Designing a minibinder against ribosomal protein bS20

One helical lysine of the small ribosomal subunit protein bS20 stood out in the starting complex, where it met a tyrosine and three glutamates of a 94-residue, four-helix binder. Around it lay a basic surface broken by amide and aliphatic side chains. All structures and binding outcomes described here were computed, and none was measured.

Target sequence: MANIKSQLKRIKTNRKATERNKAVKSEVKTAVRRFREAAAEGNGEKVTEALKVASKKLDKAVSKGVIHQNQAANKKSAMAKKAASL

Starting binder: SEDEILDRVFLSVFKKALAVVEKNIGKDPQEVYNTLYFIQESIIEEEIKKVSTSVADDLEELGFDVMNIVYDLLKDGKWDELIEFFRKRIKNLQ

Predicted complex (target, then binder):
Amino acid sequence: MANIKSQLKRIKTNRKATERNKAVKSEVKTAVRRFREAAAEGNGEKVTEALKVASKKLDKAVSKGVIHQNQAANKKSAMAKKAASL
Amino acid sequence: SEDEILDRVFLSVFKKALAVVEKNIGKDPQEVYNTLYFIQESIIEEEIKKVSTSVADDLEELGFDVMNIVYDLLKDGKWDELIEFFRKRIKNLQ
């Protein structure tokens, strides 16, 4: 049985090449992780800054065709809701 | 193993996603997309709390990849292909 990583890698051949976009994906992953860490600390100033950085990285990923704009919008909305609930 | 965690999480996502798609064939694609996105996000966010940074990063990346595929199929009205996508992933992960 092929694991999920292998299955999805094979399916994505018509999306903009995943490997050309690894750096952009890595930036989004790092920014979202830093937002989660700031939120876990409860530090409002760090959370606000991390949300801003993650939002910028998500927008960059949309402009480069790495993710769809609906994904970026949903993720930004979810992070903003989390930040507001602190 | 880390691959087993990824497989378990996405098996759970795909089972719930398939049930939603089967009940909503031909309905508003944007509403179906948003429902699937939040199902996946809810499951991934709970798992991220309990795993290593490496696994958390993989969960996020695979989640984006899944939703790109879902979006492409929904925007083109390919409901049968979307159902088959989920059914095949479930079969291959069990």

That lysine was the target's Lys75. The binder's helix 2 ran past it, helix 3 crossed the target's Lys25 to Arg36, and helices 1 and 4 flanked the target's N-terminus. Each mutant carried replacements in the binder and was compared with the template, the best design up to that point.

1. E41Y and D72E altered two acids. Glu41 in helix 2 had formed a salt bridge with the target's Lys75, while Asp72 in helix 3 had engaged the target's Arg15 and His68. Predicted affinity was essentially unchanged, and the template stayed. Tyr41 rested against the target's Ala78 and Glu72 found no steady partner, suggesting that the lost polar contacts were dispensable or compensated.

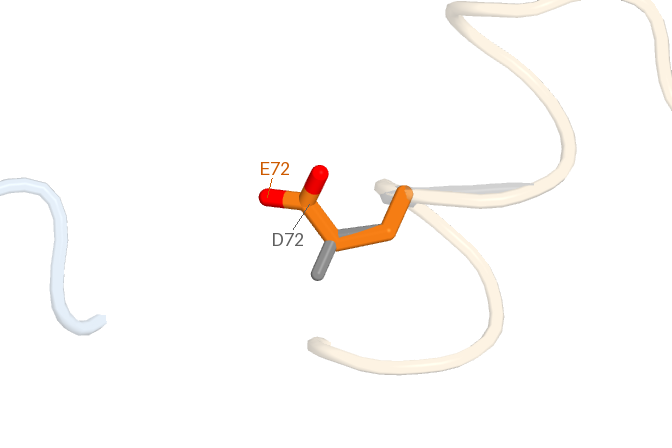
D72E, with the old binder overlaid on the new pose, old side chain gray and new orange; target residues, blue in other close-ups, are too distant to draw. Dashes in these pictures mark polar contacts in a single prediction; the discussion ignores those that don't recur across predictions.

2. L6W and N92V changed helices 1 and 4, where Leu6 had touched the target's Lys5 and Asn92 its Gln7. The mutant was a poorer predicted binder and could not be placed reliably. A bulky indole might crowd the interface, and β-branched valine favors helices only weakly, but neither replacement was tested alone.

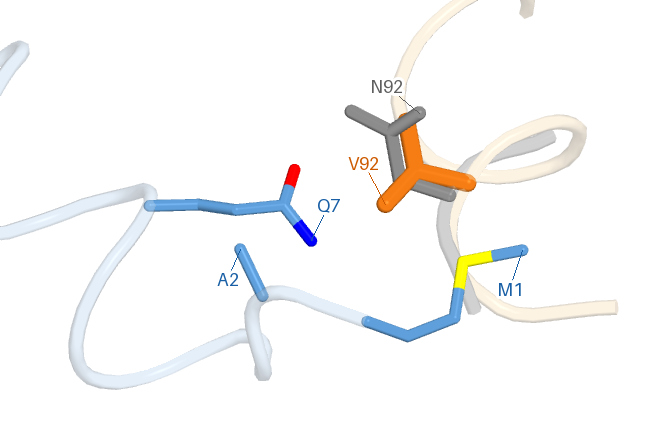
N92V with the target's Met1, Ala2 and Gln7.

3. E41W put an indole in place of the acid paired with the target's Lys75. Predicted affinity stayed about level, so the template remained. Trp41 only grazed that lysine, and the binder's Phe38 lost contact with the target's Asn74. Position 41 apparently had room for bulk but gained nothing from it.

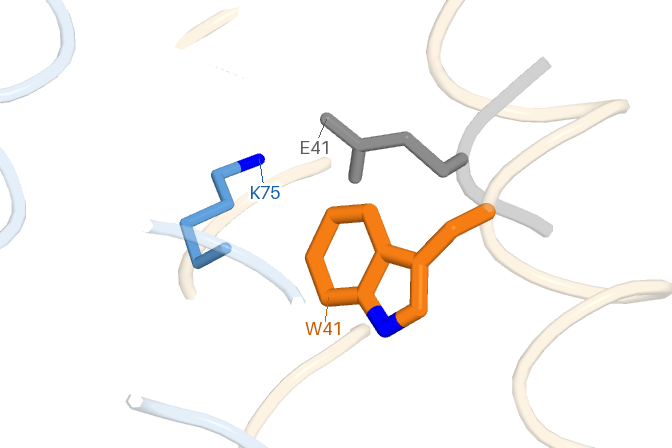
E41W with the target's Lys75.

4. F14L and N34M replaced a helix 1 ring lying against the target's Ile4 and a helix 2 amide hydrogen-bonded to its Asn74. Predicted affinity was lower, and no dependable binding geometry emerged. Either reduced cover for the isoleucine or loss of the amide pairing could have been responsible.

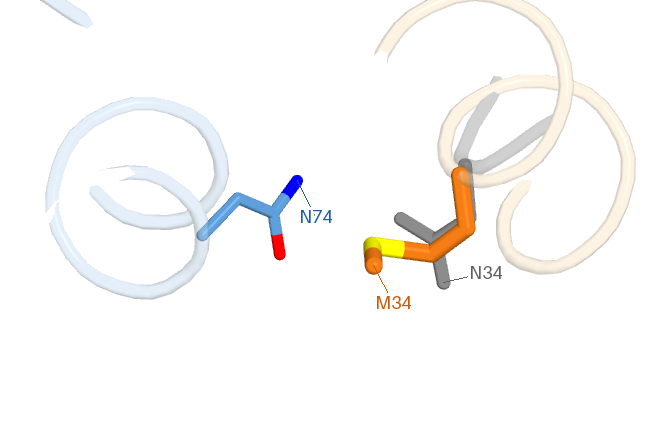
N34M with the target's Asn74.

5. Q30L removed a helix 2 glutamine hydrogen-bonded to the target's Asn70, while W79H changed a helix 4 residue with no lasting target contact. This mutant was a better predicted binder and became the template. Leu30 lay against Asn70, His79 remained outside the interface, and helix 3 gained contacts with the target's Thr13 and Leu58. Leucine may have fitted better than the flexible amide, although an indirect effect of His79 was also possible.

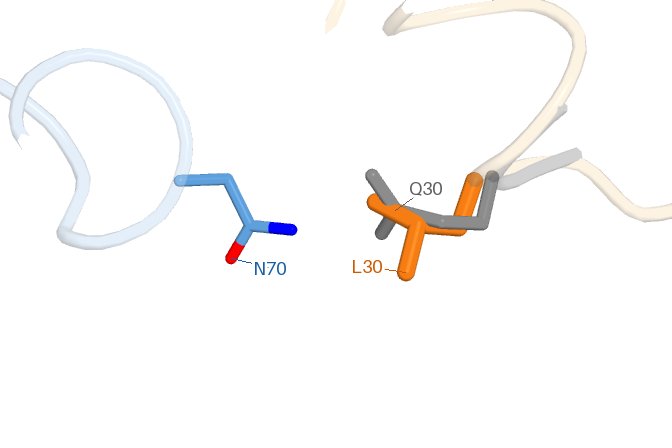
Q30L with the target's Asn70.

6. D72E and K75R lengthened two helix 3 side chains. Asp72 now engaged the target's Asn14 and Arg15, and the binder's own Lys75 brushed Asn14. The result was a far poorer predicted binder. Glu72 kept only the salt bridge to Arg15, Arg75 had no steady partner, and the binder's Tyr33 and Tyr37 lost the target's Gln71. Since D72E had been tolerated in mutant 1, the arginine, the pairing or the newer template may have made the difference.

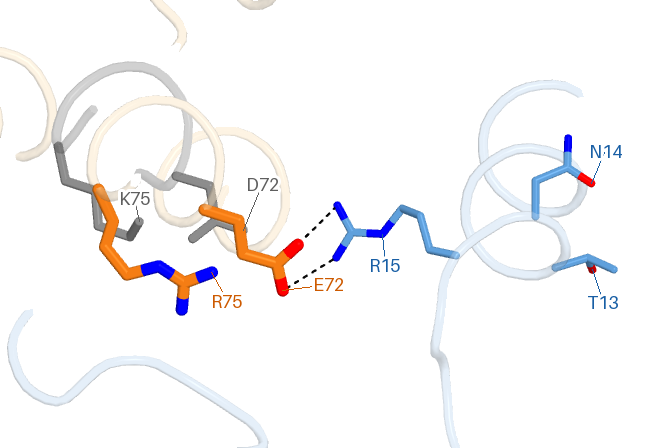
D72E and K75R with the target's Thr13, Asn14 and Arg15.

7. T53K introduced a positive charge in helix 3, where threonine had touched the target's Arg33. Predicted affinity hardly moved, and the template was retained. Lys53 still lay against the arginine despite their like charges, perhaps because solvent screened the repulsion.

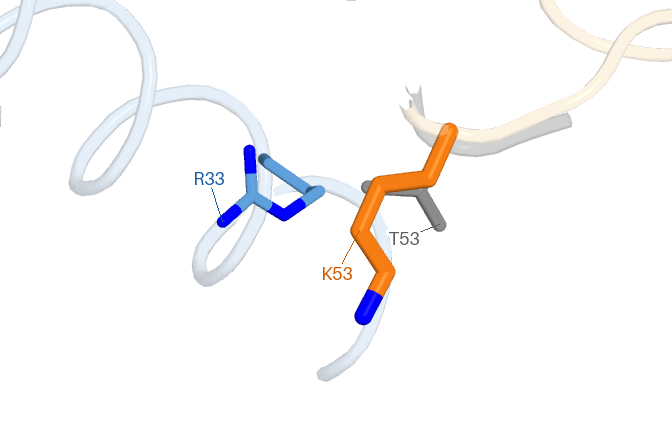
T53K with the target's Arg33.

8. E41A cut the glutamate paired with the target's Lys75 back to a methyl group. The mutant was a comparable predicted binder and was not adopted. Ala41 made no steady contact, and the binder's Glu45 also lost its bridge to that lysine. As with tyrosine and tryptophan, the result implied that an acid here contributed little.

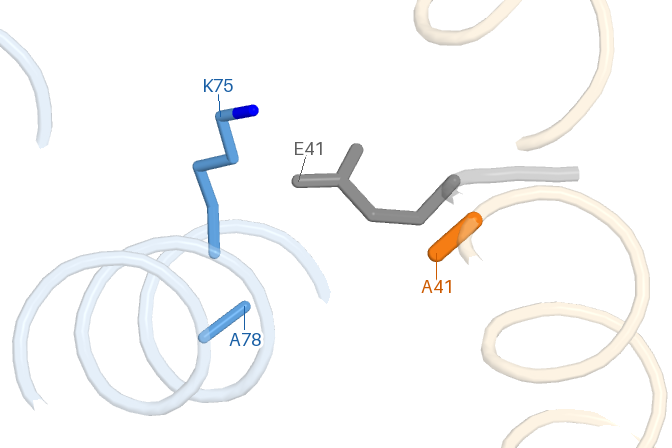
E41A with the target's Lys75 and Ala78.

9. F10Y added a hydroxyl to a helix 1 ring that rested on the target's Ile4. Predicted affinity was about the same, leaving the template in place. Tyr10 made only glancing contact with the isoleucine, whose other neighbors, the binder's Phe14 and Leu93, may have provided enough cover.

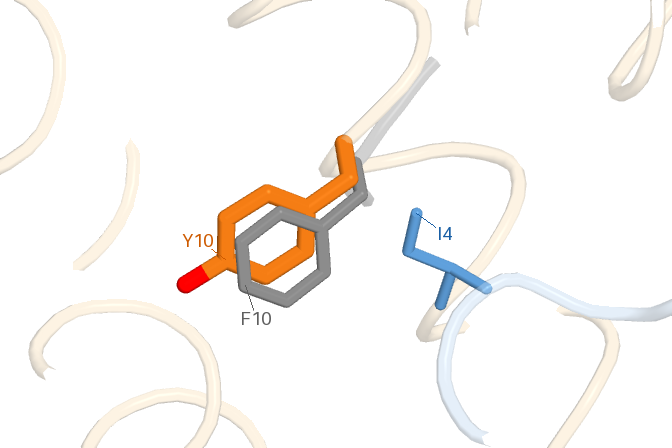
F10Y with the target's Ile4.

10. D57T removed a helix 3 carboxylate that formed a salt bridge with the target's Arg33. Predicted affinity was much lower, and the binder had no trustworthy placement. This single replacement suggested that the basic patch around Arg33 needed an acid here, though threonine's branching might also have strained the helix.

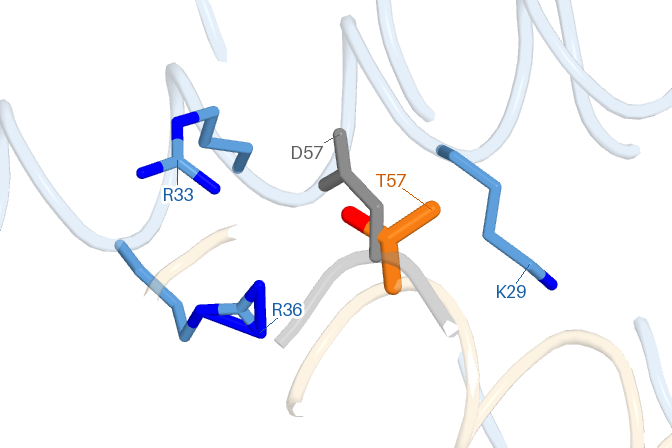
D57T with the target's Lys29, Arg33 and Arg36.

11. Y37F took the hydroxyl from a helix 2 tyrosine that lay across the target's Gln71, Asn74 and Lys75 and hydrogen-bonded to the Lys75 backbone. The mutant was a far better predicted binder and became the template. Phe37 kept all three neighbors without the hydrogen bond, while the binder's Glu41 reached the target's Ala78 and its Phe64 reached the target's Lys75. Burying the hydroxyl had probably cost more than its bond repaid, and the plain ring may have seated more closely.

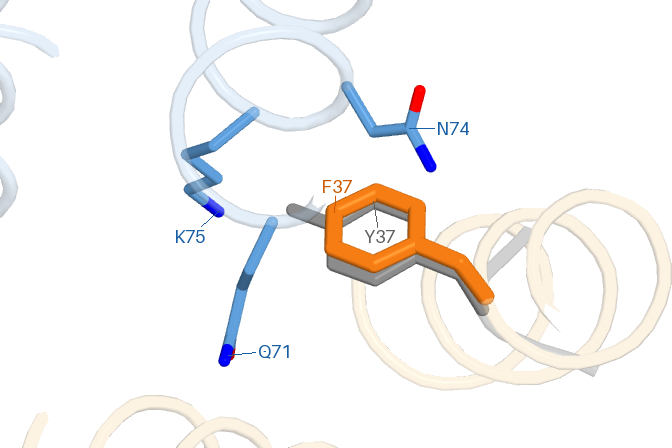
Y37F with the target's Gln71, Asn74 and Lys75.

12. D7E extended a helix 1 aspartate that touched the target's Asn3 and hydrogen-bonded to the backbone of its Ile4. Predicted affinity showed no clear change, and the template stood. Glu7 lay against Ile4 without that bond, and the binder's Asp3 and Leu6 lost their contacts. This N-terminal network seemed able to loosen at little cost.

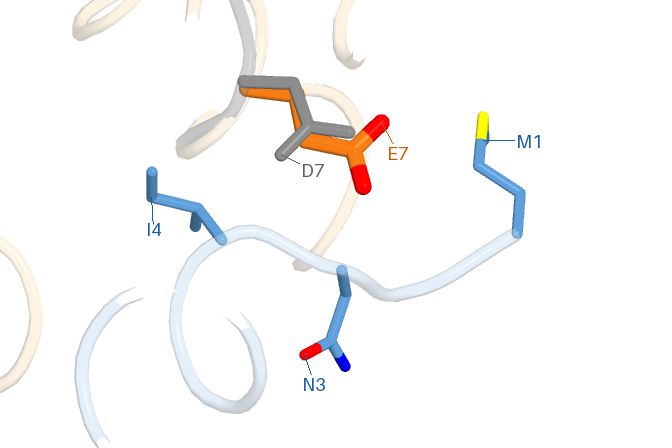
D7E with the target's Met1, Asn3 and Ile4.

13. F14Y and N34Y placed tyrosines at the positions contacting the target's Ile4 and Asn74, respectively. A much poorer predicted binder resulted, with no reliable model of the complex. A hydroxyl beside the isoleucine or a large ring in the amide's place could have been disruptive. As in mutant 4, the two positions could not be judged separately.

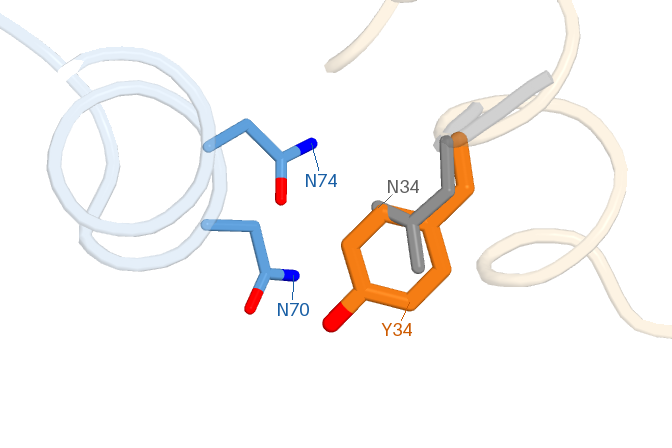
N34Y with the target's Asn70 and Asn74.

14. E41M and L62A replaced the glutamate contacting the target's Lys75 and Ala78 and a helix 3 leucine touching its Lys5. Predicted affinity was lower. Met41 kept the Ala78 contact, Ala62 only skimmed the target's Leu8, and the binder's Phe85 lost that leucine. Because position 41 had accepted three other side chains, a gap left by Leu62 was the likelier cause.

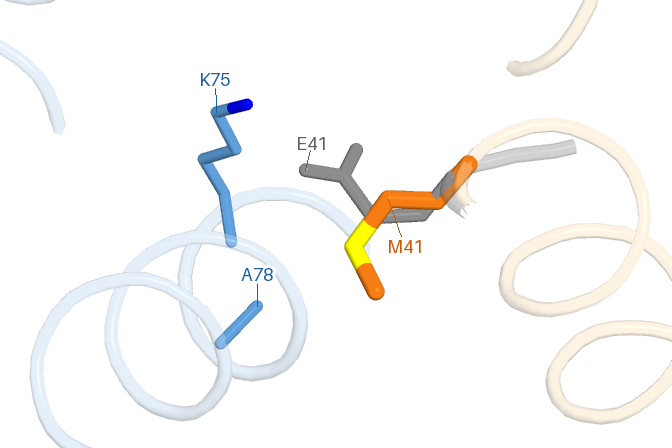
E41M with the target's Lys75 and Ala78.

15. D7V and I69L changed the aspartate beside the target's Asn3 and Ile4 and a helix 3 isoleucine touching its Ile11 and Thr13. The mutant was a far poorer predicted binder. Val7 contacted Ile4, but the binder's Phe10 and Phe14 no longer did, and Leu69 retained only Ile11. Displacement of the two rings was a plausible cause, though it could not be assigned to either replacement.

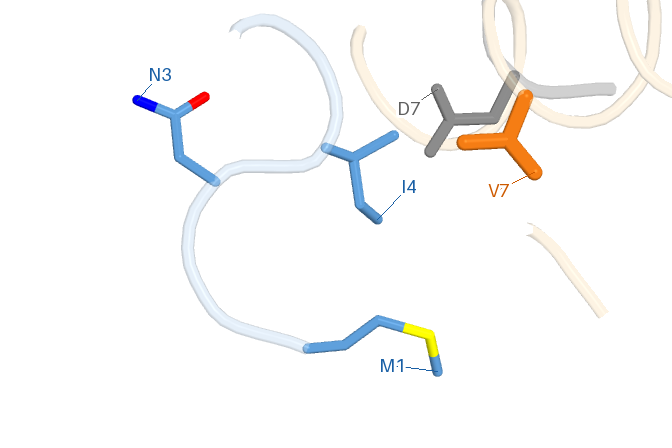
D7V with the target's Met1, Asn3 and Ile4.

16. F64M replaced a helix 3 ring touching the target's Val28, Leu58, Ile67, Gln71 and Lys75, and N92L replaced the helix 4 amide beside its Gln7. Predicted affinity was higher, and this mutant became the template. Met64 contacted the target's Lys25 and Val28, Leu92 stayed against Gln7, and the binder's Glu60, Met67 and Asn68 gained contacts. Flexible methionine may have let helix 3 settle, and leucine suits a helix better than asparagine, but their contributions were not separated.

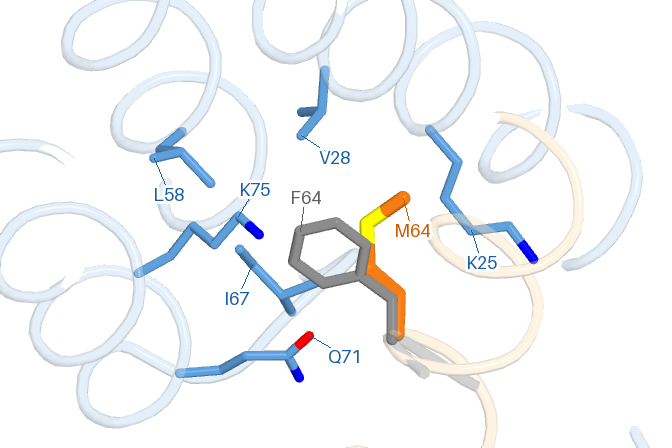
F64M with the target's Lys25, Val28, Leu58, Ile67, Gln71 and Lys75.

17. F37S shrank the ring spanning the target's Gln71, Asn74 and Lys75, while D58E lengthened a helix 3 acid paired with its Lys5. Predicted affinity was far lower. Ser37 offered only a hydrogen bond to Asn74, and the binder's Phe38 lost that residue. Glu58 kept its salt bridge but no longer lay against the lysine. Loss of the ring was the more likely cause, although D58E may have contributed.

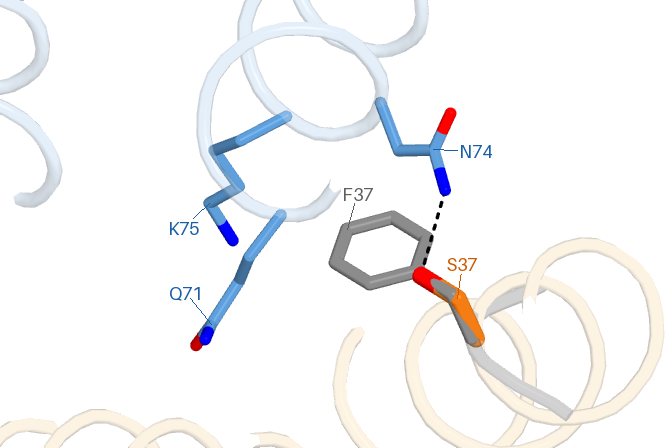
F37S with the target's Gln71, Asn74 and Lys75.

Mutant 16 was the best design overall, carrying Q30L, Y37F, F64M, W79H and N92L. It was a far better predicted binder than the starting design, and its interface was modelled with confidence.

Final binder: SEDEILDRVFLSVFKKALAVVEKNIGKDPLEVYNTLFFIQESIIEEEIKKVSTSVADDLEELGMDVMNIVYDLLKDGKHDELIEFFRKRIKLLQ

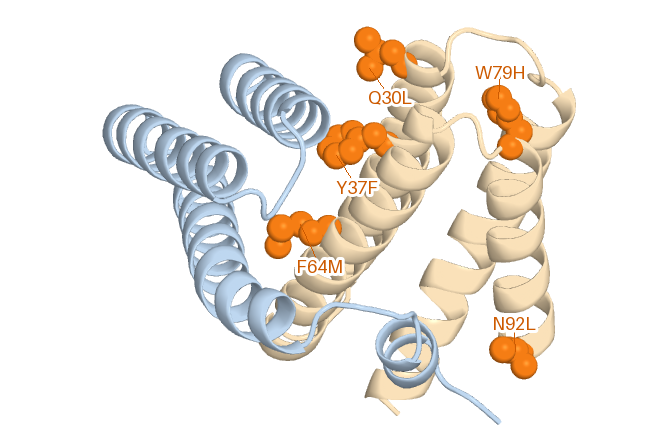
The whole final complex, target pale blue and binder pale orange, with side chains that differ from the start as orange spheres.

The predictions most clearly favored two binder residues: phenylalanine at 37, spread across the target's Gln71, Asn74 and Lys75, and aspartate at 57, facing its Arg33. With less certainty, because the evidence came from paired replacements, they favored leucine at 30 and 92, methionine at 64, and retention of Leu6, Phe14, Asn34, Leu62 and Ile69. Binder positions 41 and 53 tolerated changes of charge, and 7 and 10 accepted close analogues.

The predictions argued against a hydroxyl at 37, a neutral branched residue at 57, and probably small side chains at 37 or 62. Overall, they favored well-fitted nonpolar groups against the target's Ile4, Ile11, Val28 and the flank of its Lys75, with acidic side chains facing its basic patch from Lys29 to Arg36.